Successive replacements in a nanobody against a TF-B3 domain protein

The target was a TF-B3 domain-containing protein from Saliceae, and the sequence used may be one domain of it: MEAVNKVLSNSDTANKRLEFPVRSLQAFPMPDGQNSMEFVAFDRLQKPWKFKVSIRNEGRYPKPWLNGEWDDYVHEKGLKKGDKVIFTMDDQENGDRIYYIRAERKLFGKQKAVSFGAVKKFSQVE
The starting design was a nanobody, and residues in both chains are numbered sequentially from the first one shown: QVQLQESGGGLVQAGGSLRLSCAASGNPSDIDVIGWYRQAPGKEREFVAAITRSGIKRYADSVKGRFTISRDNAKNTVYLQMNSLKPEDTAVYYCASTARRYWGQGTQVTVSS

Modelled complex:
């Protein structure tokens, strides 16, 4: 089940946080009275990454953003403006939620996976 | 701010077993996820296994079915049971905290053929 799907802006890679649509907040349940929550997502190599979702509590237009290890993820995977980041989730029978993260890049010519980590990933030509 | 100490490495013949330990201390949010990584000579450090405080476990494909990660939250200690060891498992094994910001000193595992 998809939690976030976003084509990265320059700000998302430069400003140490990922902004995402308010509708995606449903994937990140907040404890009562709190405007942030932390979660772990596993990448395709099964590496764990800890993120924090925060909502500004000012005004009537909540601005959800994600930080925590976001900047570390961007640097390790070499993410740039125009790359796509995808968070998914899997709800367990016991009520636990497991999150996953991956990234995609479109390349010309012979398609090679742009490895976000130790393993290269081929992008498909559309 | 986080301290990690590995132990349990050594020399073992192929097909044998070893159990690694990682004693961790620090802020709970900094040690809520502990992972094992390994580095063979001339190679980049690679992910092996990770465990969360709630007991979620993940394994690299190369060790799945042979290695088992576990955690004793009361002792803040994470264990890596390594069975059916192969010479390709020879490496320095490191434990690391959330975001790999903190690393132990490493413990050598050598698997002879």
């Amino acid at each position: 089940m998809e939690a976030v799907n976003k084509v990265l802006s320059n700000s998302d890679t430069a400003n140490k946080r990922l902004e995402f649509p308010v509708r995606s907040l449903q994937a990140f349940p907040m404890p009562d009275g709190q405007n942030s929550m932390e979660f772990v997502a596993f990448d395709r190599l099964q590496k764990p990454w800890k993120f924090k979702v925060s909502i500004r509590n000012e005004g009537r237009y909540p601005k959800p953003w994600l930080n925590g290890e976001w900047d570390d993820y961007v640097h390790e995977k070499g993410l740039k403006k125009g790359d796509k980041v995808i968070f998914t989730m899997d709800d367990q029978e016991n009520g636990d939620r497991i999150y996953y993260i991956r990234a995609e890049r479109k390349l010309f010519g012979k398609q090679k996976a742009v490895s976000f980590g130790a393993v290269k990933k081929f992008s498909q030509v559309e | 701010q986080v301290q990690l100490q590995e132990s349990g490495g050594g020399l073992v013949q192929a097909g044998g077993s070893l159990r690694l330990s990682c004693a961790a201390s620090g802020n709970p949010s900094d040690i809520d996820v502990i992972g094992w990584y390994r580095q063979a000579p001339g190679k980049e450090r690679e992910f092996v296994a990770a465990i969360t405080r709630s007991g979620i476990k993940r394994y690299a494909d190369s060790v799945k079915g042979r290695f088992t990660i576990s955690r004793d939250n009361a002792k803040n200690t994470v264990y890596l049971q390594m069975n059916s060891l192969k010479p390709e498992d020879t490496a320095v094994y490191y434990c690391a905290s959330t975001a790999r910001r903190y690393w132990g000193q490493g413990t050598q595992v050598t698997v002879s053929s």
All structures and all changes in binding described here were computed with a structure prediction model; none was measured in the laboratory.

Trial 1 tested D32S, in CDR1 of the starting design, which served as the first incumbent. Predicted affinity fell plainly, and D32 was retained. In the incumbent, D32 lay against target K50 and formed a salt bridge with it. S32 made no lasting contact with the target. The likely reason is the loss of a negative charge facing a lysine, which the short, neutral serine could not replace. Elsewhere, binder R100 exchanged its salt bridge with target E76 for a side-chain hydrogen bond to the backbone of target P48.

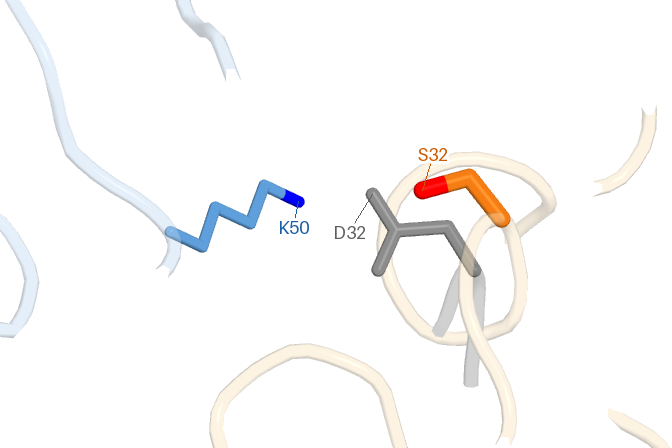
Close-up of D32S with target residue K50; the old side chain is gray, the new one orange and the target blue. In every panel, a dashed line is a polar contact in that particular model; the text counts only contacts that most of the models share.

Trial 2 tested T98S, in CDR3. Predicted affinity rose plainly, and S98 was carried forward into a new incumbent. Both the old threonine and the new serine rested against target K50, so the direct contact hardly changed. R100 again gave up its salt bridge with target E76 for a hydrogen bond to the backbone of P48, but the same exchange had accompanied the loss in trial 1 and so cannot explain a gain by itself. Serine is smaller than threonine and keeps the hydroxyl group, which may have eased the fit of the loop, though the contacts do not establish this.

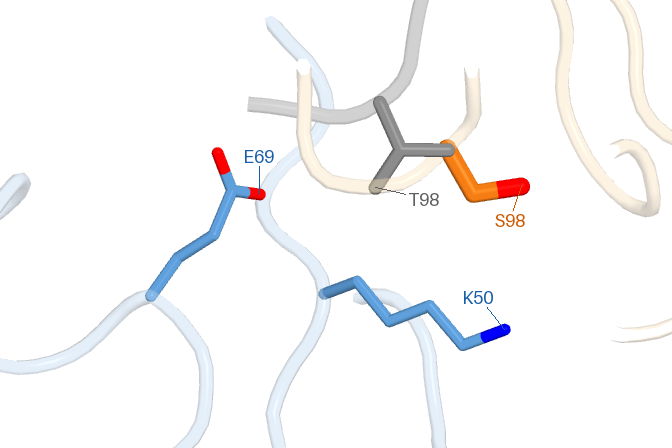
Close-up of T98S with target residues K50 and E69.

Trial 3 tested R58G, in CDR2. Predicted affinity fell sharply, and R58 stayed. The incumbent's arginine packed against target F42 and Q46 and formed hydrogen bonds with Q46 and Y100. For the glycine variant the model gave no placement reliable enough for its contacts to be read. Glycine has no side chain with which to make any of the arginine's interactions, and this probably underlies the result.

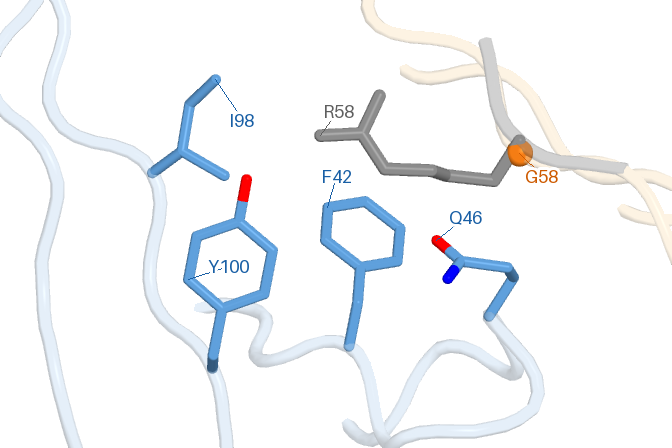
Close-up of R58G, with the variant laid onto the earlier design's pose, and target residues F42, Q46, I98 and Y100.

Trial 4 tested R58H at the same CDR2 position. Once more predicted affinity dropped steeply, and the incumbent was unchanged. H58 kept a hydrogen bond to target Q46 and still packed against F42, but it only lay against Y100, where the arginine had been hydrogen-bonded. Nearby, binder I56 lost its packing on F42. Histidine is shorter than arginine, and the missing hydrogen bond to Y100 is a plausible cause of the loss.

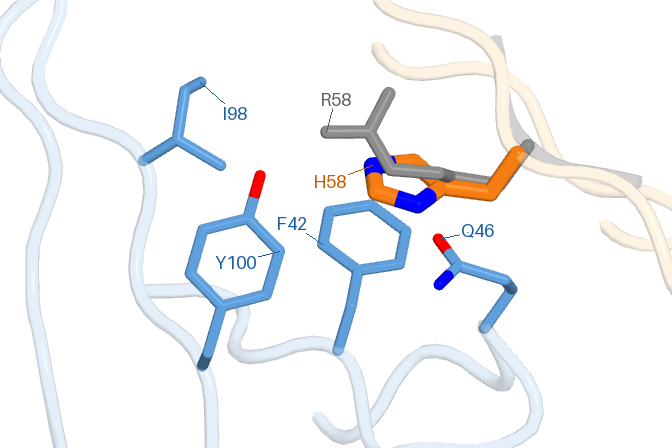
Close-up of R58H with target residues F42, Q46, I98 and Y100.

Trial 5 tested D30E, in CDR1. Predicted affinity was essentially unchanged, and D30 was kept. The aspartate had touched target K50 only marginally, and the glutamate made no lasting contact at all. Since the replacement preserved the negative charge and the site contributed little to begin with, a neutral result is unsurprising.

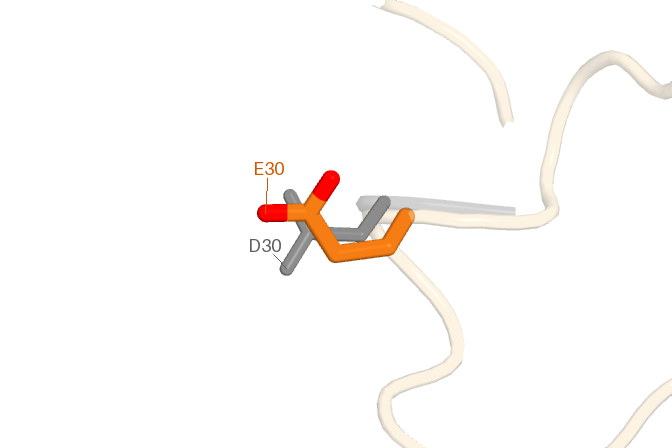
Close-up of D30E; no target residue is close enough to be drawn.

Trial 6 combined S29D, in CDR1, with R58H, in CDR2. Together they were expected to hurt binding badly, and neither was adopted. D29 kept the backbone hydrogen bond to target K50 but brought a negative charge near target E38. H58 packed against F42 and Q46 without the arginine's hydrogen bonds to Q46 and Y100. The binder also shifted on the target: T52 moved against V40, while R101 gained a salt bridge with D72 and R100 lost one with E69. R58H had been similarly damaging alone, so it may account for most of the fall; the effect of S29D cannot be isolated.

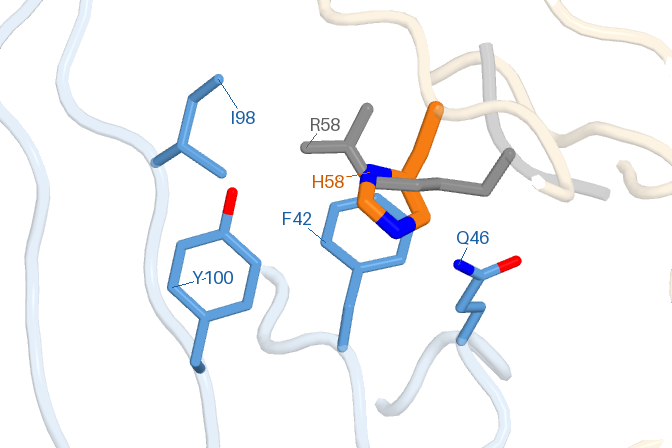
Close-up of R58H with target residues F42, Q46, I98 and Y100.

Trial 7 tested S54M, in CDR2. Predicted affinity stayed about where it was, and S54 remained. The serine had only grazed target D96, whereas the longer methionine lay against it. The added contact set a nonpolar side chain beside a charged one, a pairing that offers little obvious attraction, which may be why it brought no benefit.

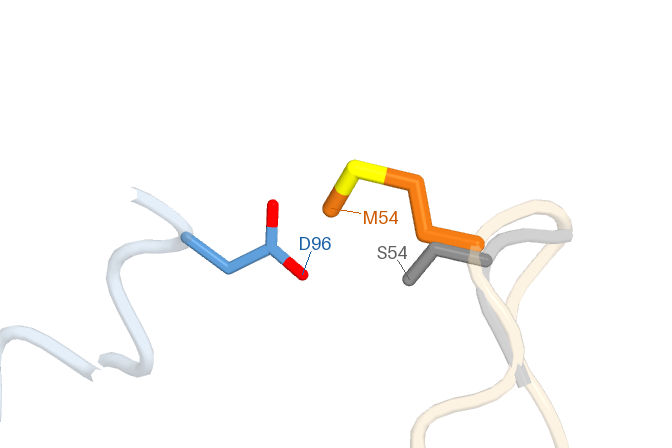
Close-up of S54M with target residue D96.

Trial 8 combined A99E and R100L, neighbors in CDR3. The pair was expected to hurt binding severely, and both original residues were kept. In the incumbent, A99 packed against target E69. R100 packed against K47 and W49, hydrogen-bonded through its side chain to the backbone of P48 and formed a salt bridge with E69, although its positive charge also sat close to that of K47. The model offered no trustworthy placement for the double variant. A negative charge at 99 would be poorly matched to E69, and leucine cannot form the arginine's salt bridge, but this trial could not divide the loss between them.

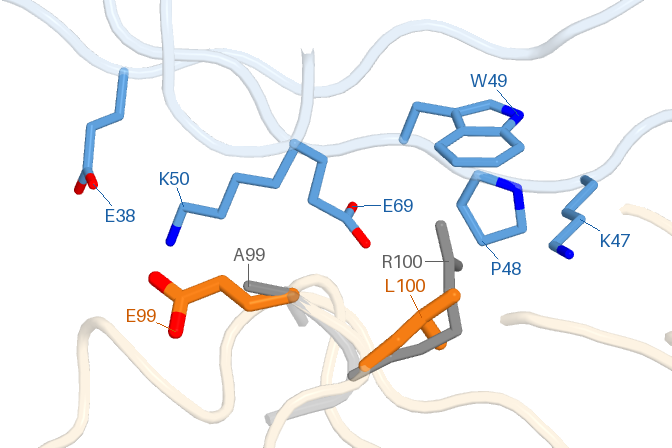
Close-up of R100L and A99E, with the variant laid onto the earlier design's pose, and target residues E38, K47, P48, W49, K50 and E69.

Trial 9 tested S54T, again in CDR2. No meaningful change in predicted affinity followed, and S54 was retained. Serine and threonine alike made only slight contact with target D96. The two side chains are similar in size and polarity, so little difference would be expected at so peripheral a contact.

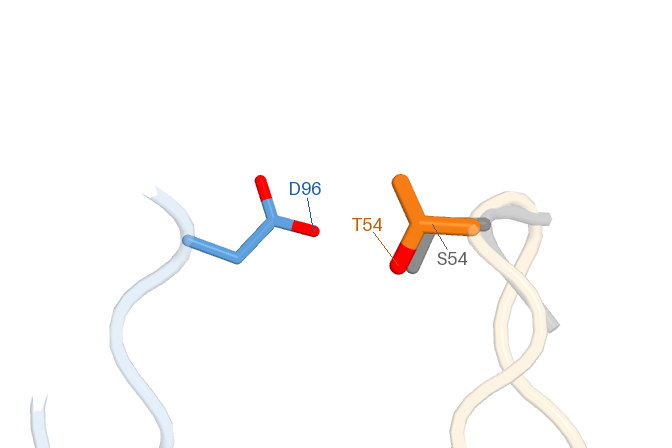
Close-up of S54T with target residue D96.

Trial 10 tested T52L, in CDR2. Predicted affinity rose plainly, and L52 joined S98 in the new incumbent. T52 had made only light contact with target F42, while L52 packed against both V40 and F42. The likely benefit is a larger nonpolar side chain meeting nonpolar target residues. It came despite A99 losing its packing against target E69.

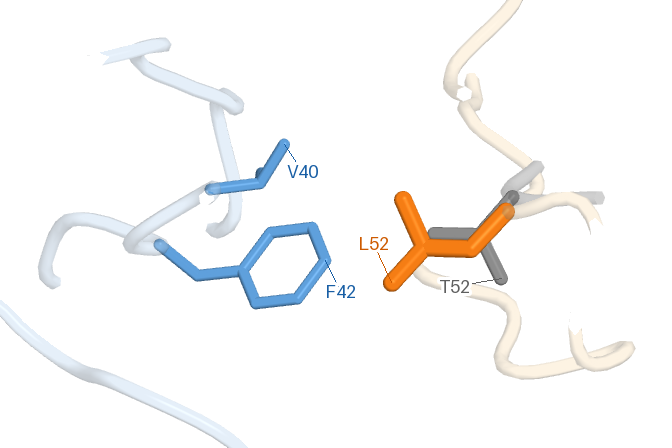
Close-up of T52L with target residues V40 and F42.

Trial 11 returned to R58G, now in the presence of L52. The replacement was again expected to weaken binding greatly, and R58 remained. This time the placement could be read: G58 only brushed target F42 and Q46, and the arginine's hydrogen bonds to Q46 and Y100 were gone. A99 regained packing against E69, but R100 lost its contact with W49. The absence of a side chain at 58 is again the simplest explanation, and the improved packing at 52 did not compensate for it.

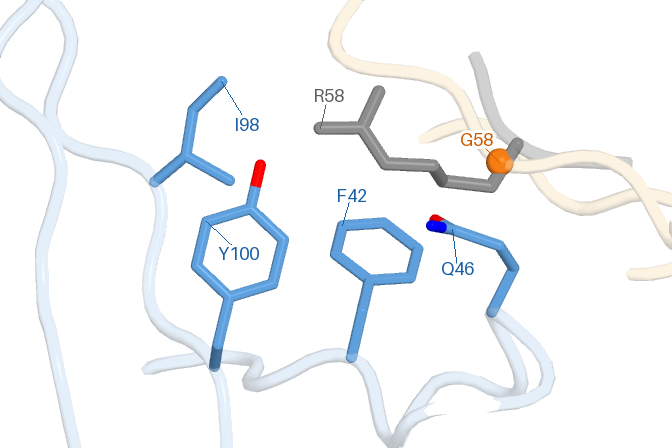
Close-up of R58G with target residues F42, Q46, I98 and Y100.

Trial 12 combined S54H, in CDR2, with S98E, in CDR3. Predicted affinity barely moved, and neither replacement was carried forward. H54 packed against target D96, which S54 had scarcely reached. E98 packed against K50 and formed a salt bridge with it, where S98 had touched K50 and E69 only lightly. Meanwhile, the backbone hydrogen bond from binder S29 to K50 disappeared. New attraction at K50 may have been offset by that loss, but the separate effects are unknown.

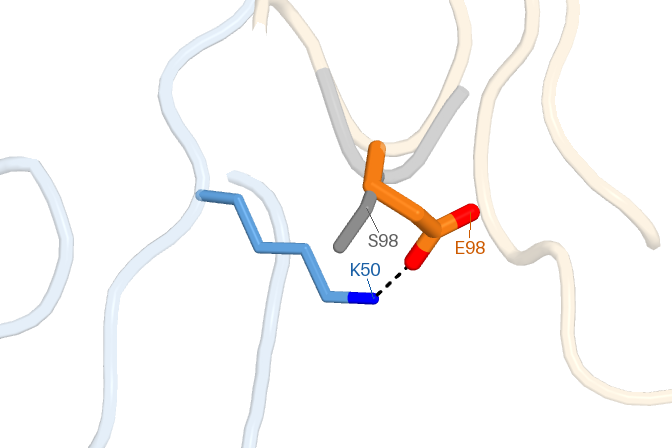
Close-up of S98E with target residue K50.

Trial 13 tested R100N, in CDR3. The outcome was neutral, and R100 stayed in the incumbent. The arginine had packed against target W49 and formed a salt bridge with E69, with its charge close to that of K47. N100 gave up these interactions and lay against D72, while binder Y37 came to rest on K47. Removing the positive charge may have cost attraction to E69 but relieved repulsion from K47, leaving little net change.

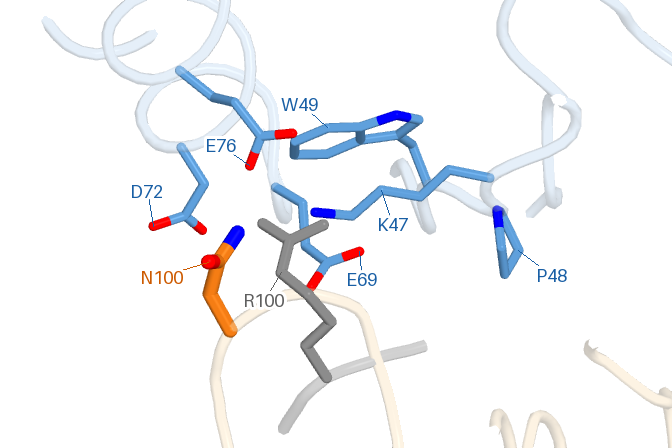
Close-up of R100N with target residues K47, P48, W49, E69, D72 and E76.

Trial 14 combined L52I, in CDR2, with A99V, in CDR3. Predicted affinity fell plainly, and L52 and A99 were both kept. I52 still packed against target V40 and F42, as the leucine had. V99 lost the alanine's packing against W49 and only skimmed E69. Y37 gained contact with K47, and R100 lost its salt bridge with E69, a loss that had been tolerated in trial 13. The bulkier valine may have disturbed the loop, but the contacts do not settle which replacement was harmful.

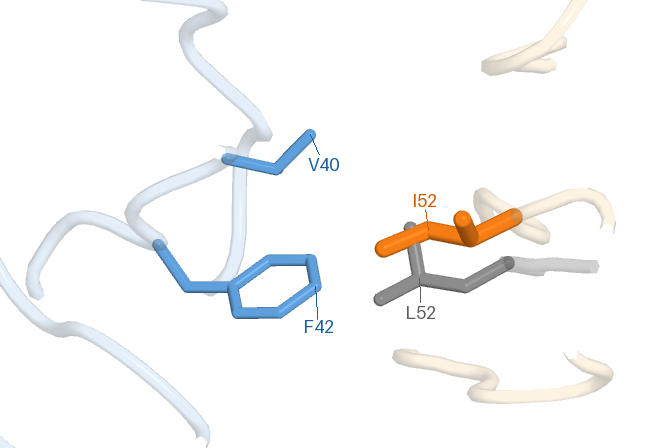
Close-up of L52I with target residues V40 and F42.

Trial 15 combined D32L, in CDR1, with R100G, in CDR3. Predicted affinity held steady, and neither replacement was adopted. L32 packed against target V40 and K50 but could not form the aspartate's salt bridge with K50; binder D30 formed one instead. G100 lost the arginine's packing on W49 and salt bridge with E69, along with its charge near K47. Y37 then packed against K47, and the backbone of A99 hydrogen-bonded to E69. The substitute salt bridge from D30 may have helped to offset the loss at 32, though the two replacements cannot be judged separately.

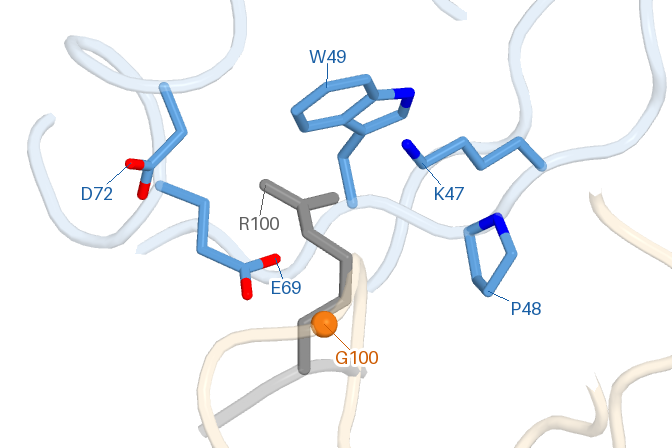
Close-up of R100G with target residues K47, P48, W49, E69 and D72.

Trial 16 tested R100L by itself in CDR3. It was expected to hurt binding severely, and R100 remained. L100 packed against target K47 and lost the arginine's contact with W49 and salt bridge with E69. The asparagine variant had lost those same interactions without penalty, so their absence is not a sufficient explanation. A nonpolar side chain among charged target residues may be the difference. D32 also came near the like-charged E38, while I56 gained contact with D96 and R58 with I98.

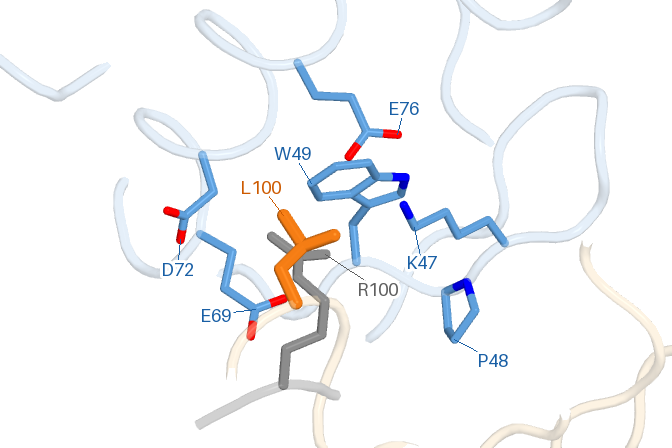
Close-up of R100L with target residues K47, P48, W49, E69, D72 and E76.

Trial 17 tested R58K, in CDR2. Predicted affinity fell plainly, and R58 was retained. K58 kept the positive charge, the packing against target F42 and a hydrogen bond to Q46, but it lay against Y100 without hydrogen-bonding to it. The binder shifted as well: F47 lost its packing on K47 and P48, and A50 moved from P48 to F42. D32 gained packing on K50, and Y37 gained a side-chain hydrogen bond to the backbone of Q46. Positive charge alone evidently did not replace what arginine provided, probably including its hydrogen bond to Y100.

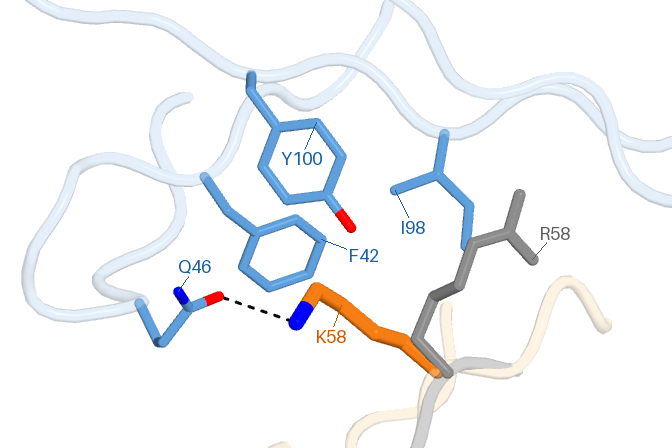
Close-up of R58K, with the old binder laid onto the new pose, and target residues F42, Q46, I98 and Y100.

Trial 18 combined L52M, in CDR2, with R100G, in CDR3. Predicted affinity rose plainly, and both replacements were carried forward alongside S98. M52 packed against target V40 and F42, just as L52 had. G100 gave up the arginine's packing on W49 and salt bridge with E69, but also removed its charge from the vicinity of K47. Y37 packed against K47, the S98 side chain hydrogen-bonded to E69, and the backbones of A99 and P48 formed a hydrogen bond. A smaller, uncharged residue at 100 may have let the loop settle closer to the target, but the gain belongs to the pair, since neither replacement was tested alone on this incumbent.

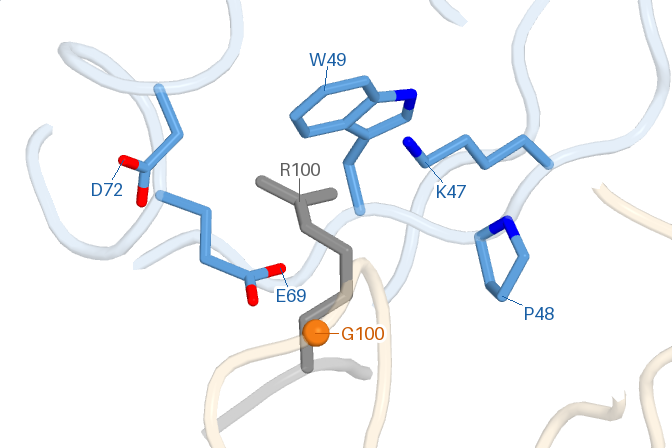
Close-up of R100G with target residues K47, P48, W49, E69 and D72.

Trial 19 tested M52F, in CDR2. Predicted affinity fell sharply, and M52 was kept. The methionine had packed against target V40 and F42, whereas the phenylalanine variant received no placement dependable enough to interpret. Phenylalanine is nonpolar too, so polarity is an unlikely cause; its bulky, rigid ring may simply have fitted poorly.

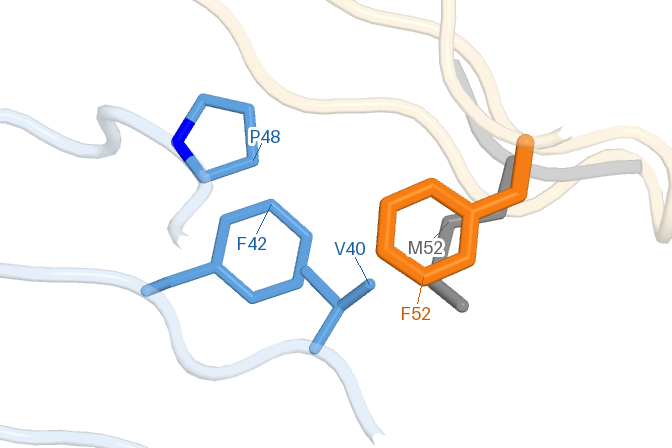
Close-up of M52F with target residues V40, F42 and P48.

The last incumbent was therefore the best design overall. It differed from the starting nanobody by T52M, T98S and R100G, and its predicted affinity was far higher: QVQLQESGGGLVQAGGSLRLSCAASGNPSDIDVIGWYRQAPGKEREFVAAIMRSGIKRYADSVKGRFTISRDNAKNTVYLQMNSLKPEDTAVYYCASSAGRYWGQGTQVTVSS

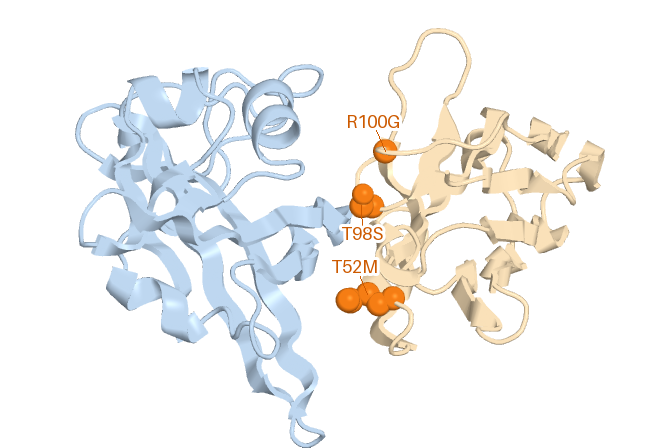
The whole final complex, with the target pale blue, the binder pale orange and the side chains that differ from the start shown as orange spheres.

Taken together, the predictions favored a binder that met this target with a few well-matched side chains. The clearest requirement was arginine at 58, which packed against target F42 and Q46 and hydrogen-bonded to Q46 and Y100. Glycine, histidine and lysine were all predicted to be worse there, lysine less severely, so neither a positive charge nor a hydrogen bond to Q46 was enough. At 52, the predictions favored a flexible nonpolar side chain against V40 and F42. Leucine improved on threonine, and methionine was at least compatible with a further gain; phenylalanine was strongly disfavored, and isoleucine remained in doubt because it was tried only together with A99V.

Near K50, a negative charge in CDR1 was useful. Aspartate at 32 supplied it, and serine there was costly; leucine was tolerated only in a pair with R100G, when D30 formed the salt bridge instead. In CDR3, serine was preferred to threonine at 98, while glutamate brought no net gain when paired with S54H. Alanine at 99 is best left alone, although its replacements were never tested singly. Position 100 did not need its arginine: asparagine was neutral, and glycine was neutral in one pair and part of a gain in another. Leucine there should be avoided.

Other positions offered less leverage. Changes at 54 made little difference, and D30E was neutral. V33, F47, A50 and I56 supplied much of the remaining packing, against V40, F42, the stretch from Q46 to P48, and I98; they were never varied, so their importance is inferred from contacts alone. For further designs, the predictions favor keeping R58 and D32, a flexible nonpolar residue at 52 and a small CDR3 tip, while avoiding an aromatic ring at 52 and a greasy side chain at 100.